# Changing a minibinder against a bacterial DUF3565 protein

The target was a DUF3565 domain-containing protein from bacteria.

Target sequence: MRRKIVGYHLDDEGHWVADLECGHGQHVRHDPPWMERPWVTTPEGRRGRLGMELDCRRCDEEGTGHGTP

Starting binder sequence: SNDEVDEAEVKKVLKEIEEGAAKRGGKLSPAERYDKAAAKQLITHAKRVKKGLPKDELDEAEKGTKKVIAKVKNPKVKKLLRKFLKVVQRLLAQ

In silico complex, binder last:
């Protein structure tokens, strides 16, 4: 489900988490070479992404159970 | 059936990269620096997967793994990354 970014916080390891309007969090790490989000390292970059949408898999999963194959 | 990434195997490949550079005067090439960084992060990502990750984190791991596979030059590092990609994709399919 598409959910808007309403804020941010750092996790215990110092990586950025986007706070989504649904109450779920989603990591938005800048951790090259695998995860390159230079915008998250500055307050300006983070502010510029407020109101933008991420796909919240937790909202999708709340409508279905977790199973094994 | 699970092709888990072995941390000891990754560390052996890292040592081989550094030993190769030492034979050439100790300086890693840009490609070797990239390969080394990718392999070091693979250890971190493999540990996170073993602890259990929600699917949004697995989606991110899959995207990152595909990106680094495309740029890595060392064939042993590429093989390890492909093993990890298969694990992530299997978990996403569950």

All structures and outcomes described here were predicted by computation, and none was measured in an experiment.

Step 1. The starting design, the first reference, received E to D at position 60 and F to Y at position 84, and was predicted to bind about as well as before. In helix 3, the shorter D60 kept the salt bridge to target R37 and also lay against target M35. In helix 4, Y84 rested on target W34 as F84 had. Preserving the charge and the aromatic ring probably explained the small effect. Neither change was kept.

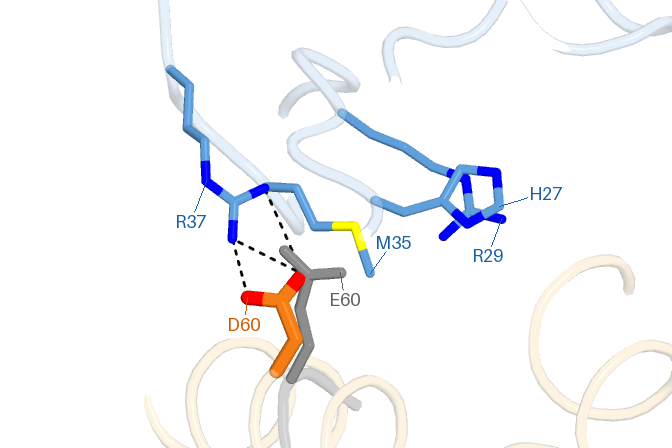
E to D at position 60 near target H27, R29, M35 and R37, with the old side chain gray, the new one orange and target residues blue. These views use one predicted model apiece and draw its polar contacts as dashes; only those that persist from model to model count as bonds in the text.

Step 2. Changing H to I at position 45, E to D at position 57 and A to D at position 61 was computed to be strongly favorable. I45, in helix 2, met target W34 with a wholly nonpolar side chain in place of histidine. In helix 3, D57 kept the salt bridge to target R29, and D61 added another. Position 57 lost its hydrogen bond to target H27, while the neighboring D56 began bonding to that residue. Better nonpolar packing and charge pairing may both have contributed, but their effects could not be separated. This design became the reference.

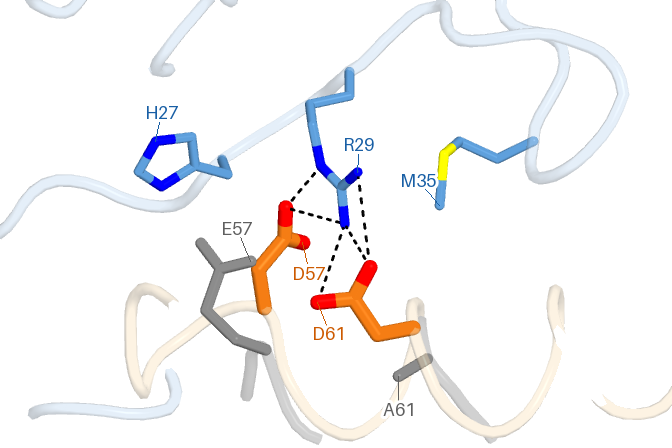
E to D at position 57 and A to D at position 61, with target H27, R29 and M35.

Step 3. The pair D to A at position 56 and A to K at position 70, both in helix 3, was expected to enhance affinity. D56 had hydrogen-bonded to target Q26 and H27, whereas A56 only leaned on target R57. Position 70 had no lasting target contact either way. Elsewhere, binder R48 settled against target R29 and binder E60 against target M35, while binder D61 lost its salt bridge. The contacts offered no clear reason for the gain. Both changes were carried forward.

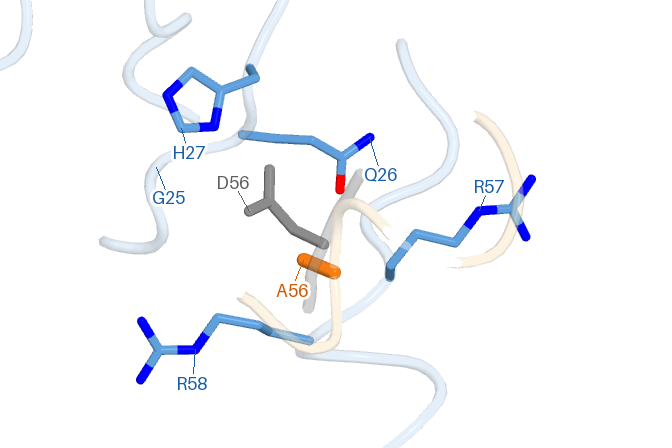
D to A at position 56, with target Q26, H27 and R57.

Step 4. With G to W at position 64 and K to L at position 67, the design was predicted to bind far worse. In the reference, G64 lay at the edge of target W34, and K67 donated hydrogen bonds to the backbone of target P33 and W34. The variant could not be placed reliably on the target. A leucine side chain cannot make those bonds, and tryptophan may have been too bulky for this part of helix 3. The reference stayed as it was.

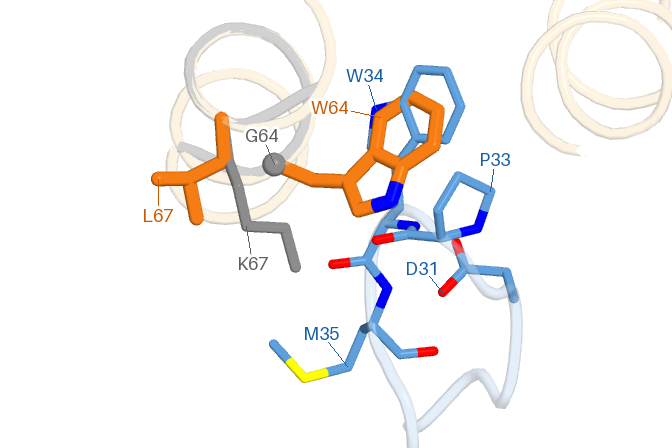
G to W at position 64 and K to L at position 67, laid onto the reference pose beside target P33, W34 and M35.

Step 5. The single change A to D at position 56 was expected to hurt binding. Aspartate regained its hydrogen bonds to target Q26 and H27, but binder D57 lost its own bond to H27. Since K70 stayed in place, this step isolated a preference for alanine. One possible reason was that stripping water from the carboxylate cost more than its bonds repaid. A56 was retained.

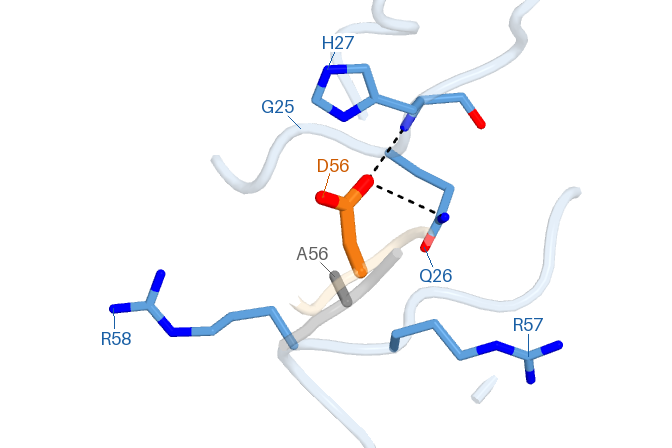
A to D at position 56, with target Q26, H27 and R57.

Step 6. Together, E to S at position 60, D to M at position 61 and F to M at position 84 were computed to be highly unfavorable. The binder shifted on the target. S60 bonded to the backbone of target W34 instead of pairing with target R37, M61 pressed on W34, and M84 made no persistent contact. Binder Y34 and L42 came away from target P33 and W34, respectively. Removing acids that faced an arginine-rich surface may have unsettled helix 3. The changes were dropped.

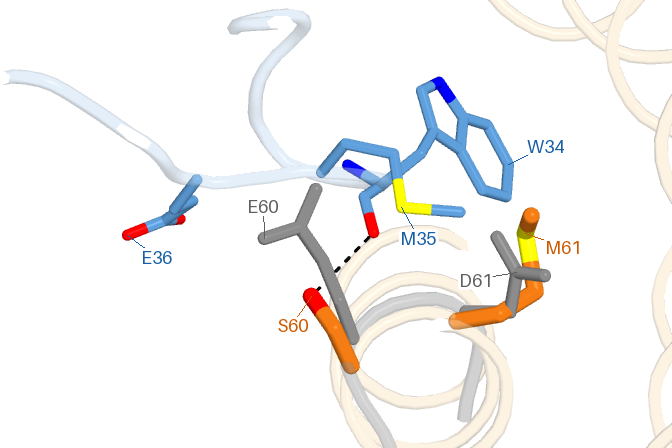
E to S at position 60 and D to M at position 61, with the old binder laid onto the new pose near target W34, M35 and E36.

Step 7. Changing Q to K at position 41, D to Q at position 59 and G to K at position 64 was expected to reduce affinity greatly. K41, in helix 2, formed a salt bridge with target D31 but lacked glutamine's bond to the backbone of target P32. Q59 gave up the salt bridge to target R57. K64 lay across target W34 and M35, and binder K67 lost its bonds to the target backbone, perhaps through crowding. None of these changes was adopted.

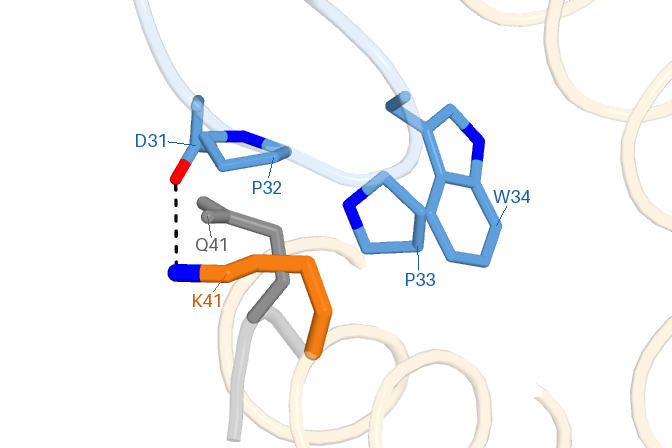
Q to K at position 41, with target D31, P32, P33 and W34.

Step 8. On its own, R to K at position 24 was expected to help binding. This helix 1 position made no sustained contact with the target before or after, and its charge was unchanged. The contacts therefore did not explain the result, although an indirect effect through the binder's fold was possible. The K24 design became the reference.

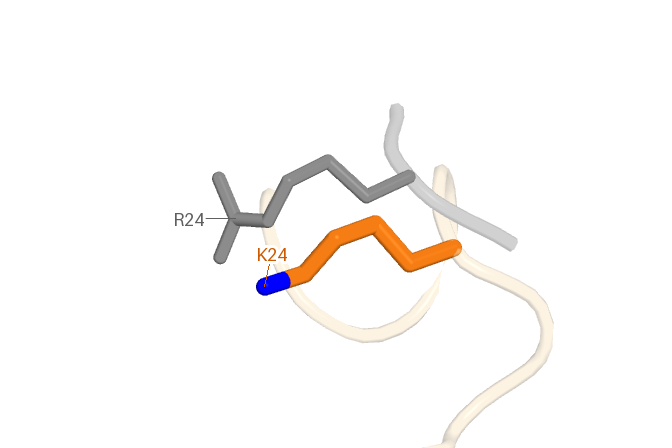
R to K at position 24, with no target residue close enough to be drawn.

Step 9. A variant with K to L at position 55 was predicted to bind much worse. K55, in helix 3, had rested against target E61, and the leucine variant had no dependable binding pose. Lysine's positive charge probably suited that acidic neighbor better than a nonpolar branch did. The reference kept K55.

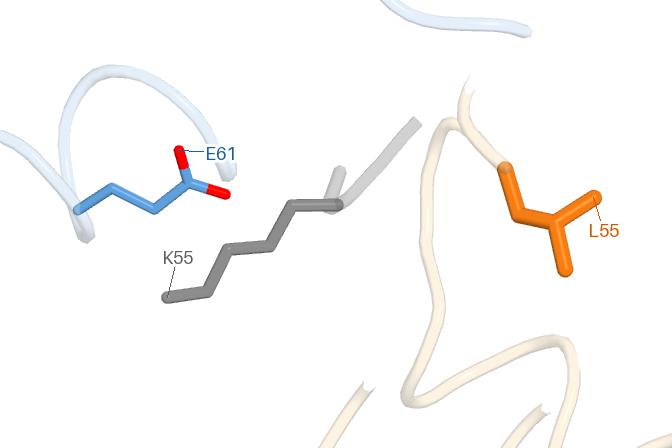
K to L at position 55, laid onto the reference pose beside target E61.

Step 10. The combination of R to D at position 48 and V to Y at position 68 was computed to be very unfavorable. R48, in helix 2, had lain against target H15 and R29 despite sharing the latter's charge, and V68, in helix 3, had fitted against target P33 and W34. The variant's placement was too uncertain to assign contacts. Aspartate may have been too short to replace arginine's packing, or tyrosine too large for valine's space. Both changes were discarded.

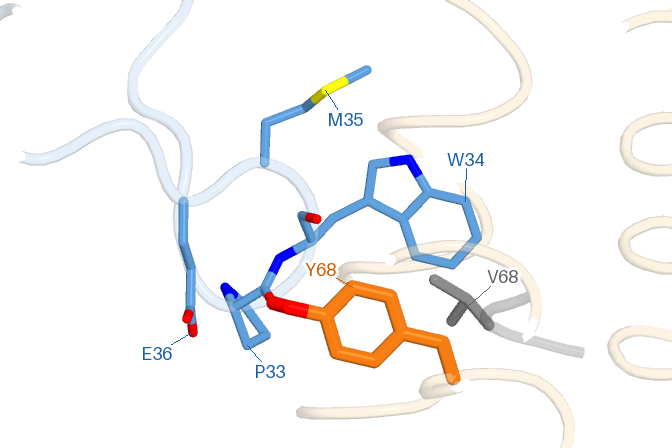
V to Y at position 68, with target P33, W34, M35 and E36.

Step 11. Changing A to Y at position 56 was expected to reduce affinity sharply. Alanine had only grazed target R57 and E61, while tyrosine lay against target R57, R58 and E61 and hydrogen-bonded to E61. New salt bridges appeared elsewhere, but binder R48 lost its packing against target R29. As with aspartate, extra contacts brought no benefit, suggesting that the site suited a small side chain. A56 remained.

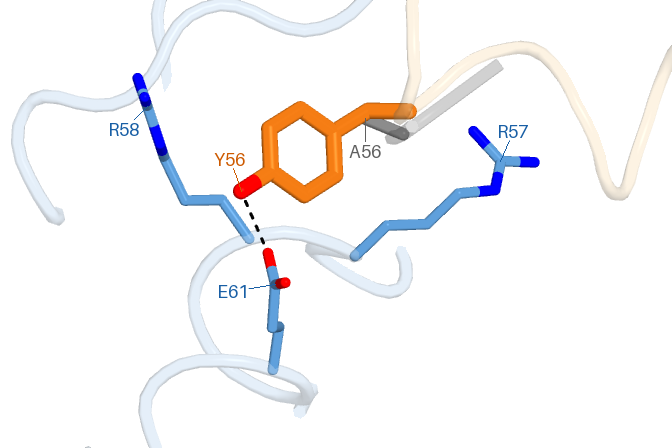
A to Y at position 56, with target R57, R58 and E61.

Step 12. The lone change G to V at position 64 was expected to hurt binding severely. Glycine had just brushed target W34, and with valine no trustworthy pose emerged. Having no side chain, glycine probably left room for the target's tryptophan to approach helix 3. That reading also fitted the tryptophan and lysine variants of steps 4 and 7, although those carried other changes. G64 was kept.

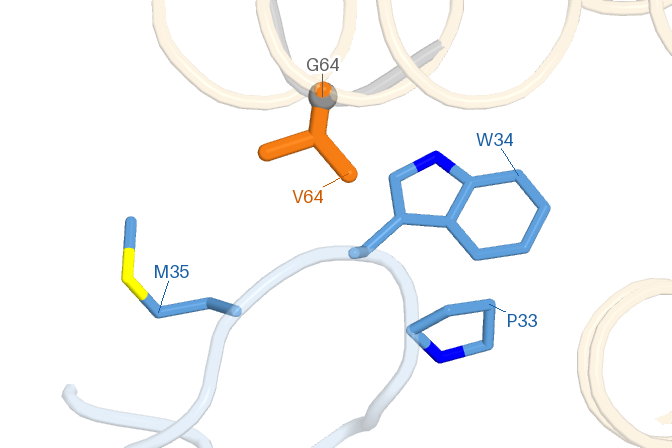
G to V at position 64, laid onto the reference pose beside target P33, W34 and M35.

Step 13. After Y to L at position 34 and D to E at position 59, the design was predicted to bind far worse. L34, in helix 2, still touched target P33, and E59 still paired with target R57. Elsewhere, however, binder Q41 traded its bond to the backbone of target P32 for one to target D31, and binder K51 lost its contacts with target D12 and E13. These indirect losses may have mattered, but could not be traced to either change. The reference stood.

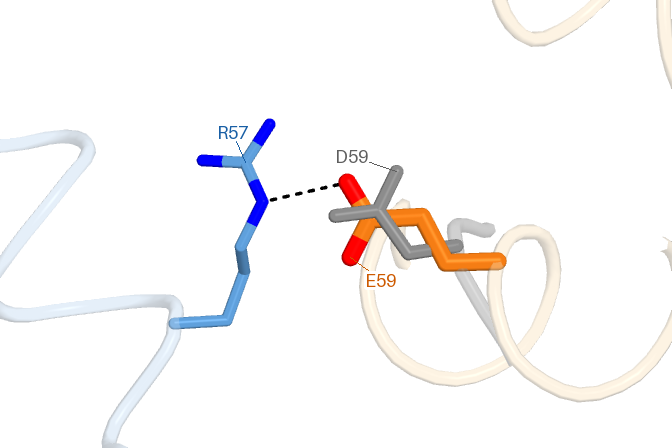
D to E at position 59, with target R57.

Step 14. Changing Q to T at position 41 was computed to be unfavorable. Like glutamine, threonine sat against target D31 and W34 and bonded to the backbone of target P32, so the contacts left the difference unexplained. Threonine branches close to the backbone and may have fitted helix 2 less comfortably. Q41 stayed.

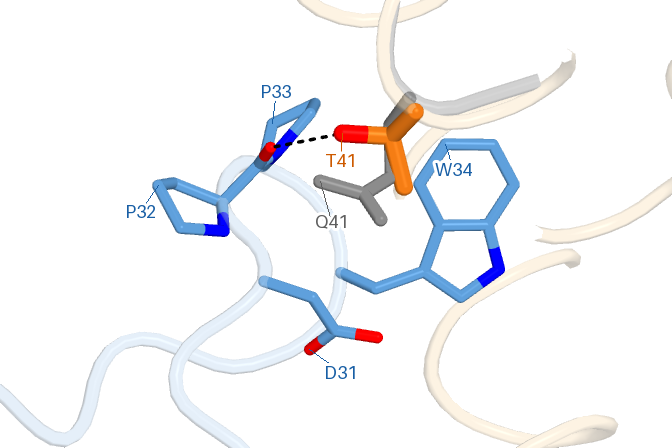
Q to T at position 41, with target D31, P32, P33 and W34.

Step 15. In helix 2, Y to F at position 34, A to Q at position 37 and Q to S at position 41 were together expected to reduce affinity greatly. F34 stayed on target P33, and Q37 took over the bond to the backbone of target P32. S41 reached target W34 but no longer D31, and binder L42 lost contact with W34. Looser packing around this target loop was a plausible cause. The changes were set aside.

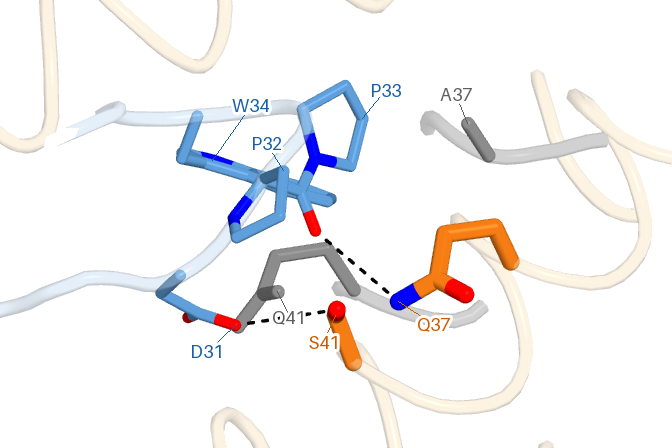
Q to S at position 41 and A to Q at position 37, with target D31, P32, P33 and W34.

Step 16. The pair K to E at position 51 and D to L at position 61 was computed to be strongly unfavorable. K51, in helix 2, had formed a salt bridge with target D12 and touched target E13. E51 did neither, plausibly because those acids repelled it. L61 lay against target W34, and the binder moved, with Y34 and Q41 losing contacts along target D31 to P33. Either change could have driven the shift, and neither was kept.

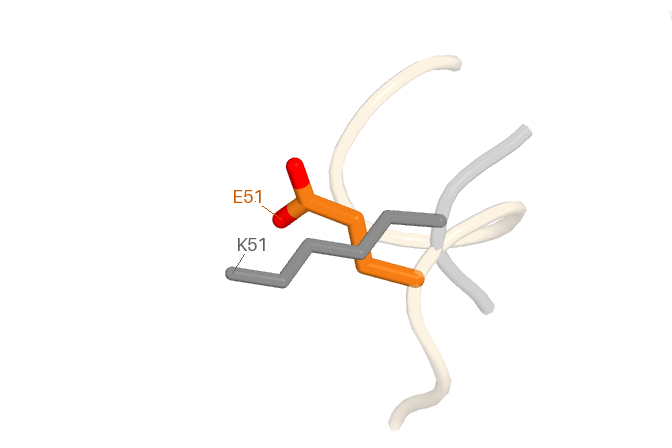
K to E at position 51, with the old binder laid onto the new pose and no target residue near enough to be drawn.

Step 17. The change A to D at position 56, now made alongside K24, was expected to hurt binding greatly. Where alanine had made only glancing contact, aspartate again hydrogen-bonded to target Q26 and H27. The direction agreed with step 5, although the contacts did not explain the larger penalty. The reference was unchanged.

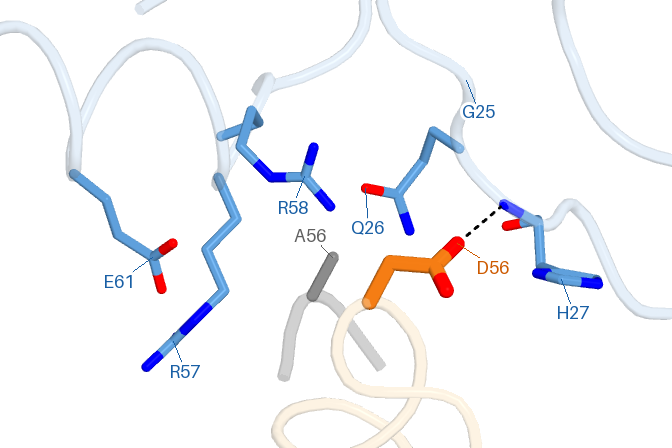
A to D at position 56, with target Q26, H27, R57 and E61.

Step 18. A design with D to Q at position 57, T to F at position 65 and K to I at position 67 was predicted to bind much worse. In the reference, D57 had engaged target H27 and R29, T65 had hydrogen-bonded to target W34, and K67 had bonded to the adjoining target backbone. The variant's position on the target was uncertain, probably because helix 3 had lost so much of its polar chemistry at once. All three changes were rejected.

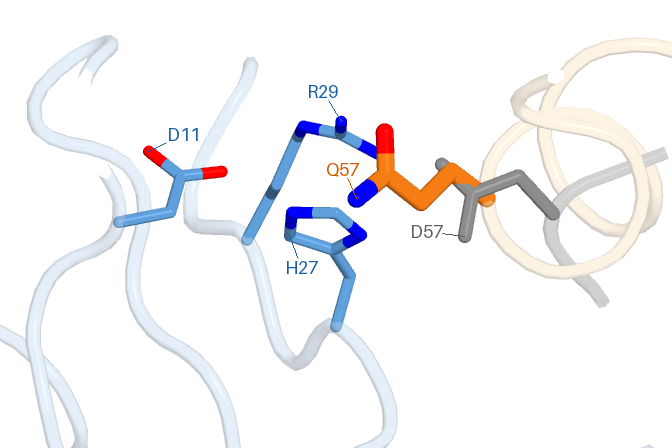
D to Q at position 57, laid onto the reference pose beside target D11, H27 and R29.

Step 19. Changing Y to F at position 34 and K to R at position 47 was computed to be highly unfavorable. F34 still lay on target P33, and R47, like the lysine before it, only skimmed target E13. The contacts did not account for so large an effect from conservative changes in helix 2. Neither was carried forward.

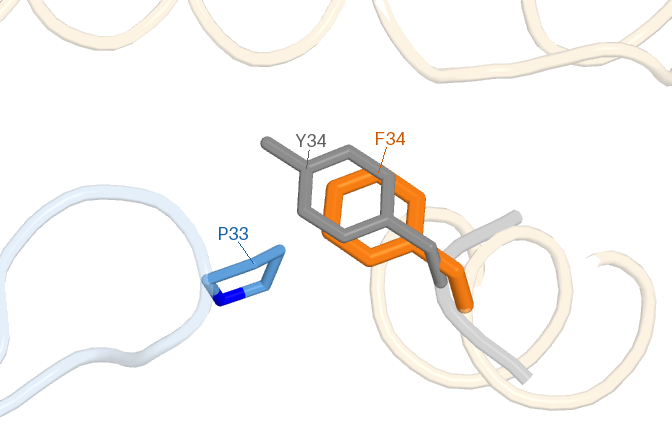
Y to F at position 34, with target P33.

The best design overall was the reference from step 8, which was predicted to bind far better than the start. It differed from the start in carrying K24, I45, A56, D57, D61 and K70.

Final binder sequence: SNDEVDEAEVKKVLKEIEEGAAKKGGKLSPAERYDKAAAKQLITIAKRVKKGLPKADLDEDEKGTKKVIKKVKNPKVKKLLRKFLKVVQRLLAQ

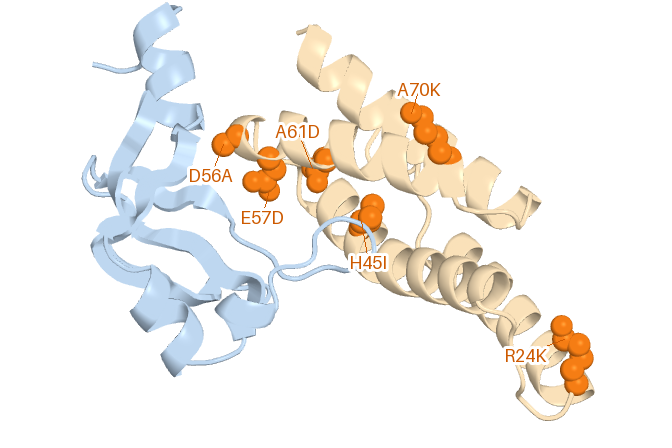
The whole final complex, with the target pale blue, the binder pale orange and the side chains that differ from the start as orange spheres.

The predictions favored a close, largely nonpolar fit around target P33 and W34, supplied by binder Y34, L42, I45, V68 and L81, with glycine at position 64 apparently leaving room. Binder Q41, T65 and K67 added hydrogen bonds to the same loop. Around it, the favored design matched charges: acidic D57, D59 and E60 faced target R29, R57 and R37, respectively, while basic K51 and K55 faced target D12 and E61.

Single changes gave the clearest evidence, favoring K24, Q41, K55, A56 and G64 in the binder over the alternatives tried. Support for the other positions came only from grouped changes or modelled contacts. The predictions argued against larger side chains at positions 56 and 64, even ones that added contacts, and against shortening Q41 or making position 55 nonpolar. More tentatively, they also disfavored replacing binder Y34 or removing the charges that paired with the target.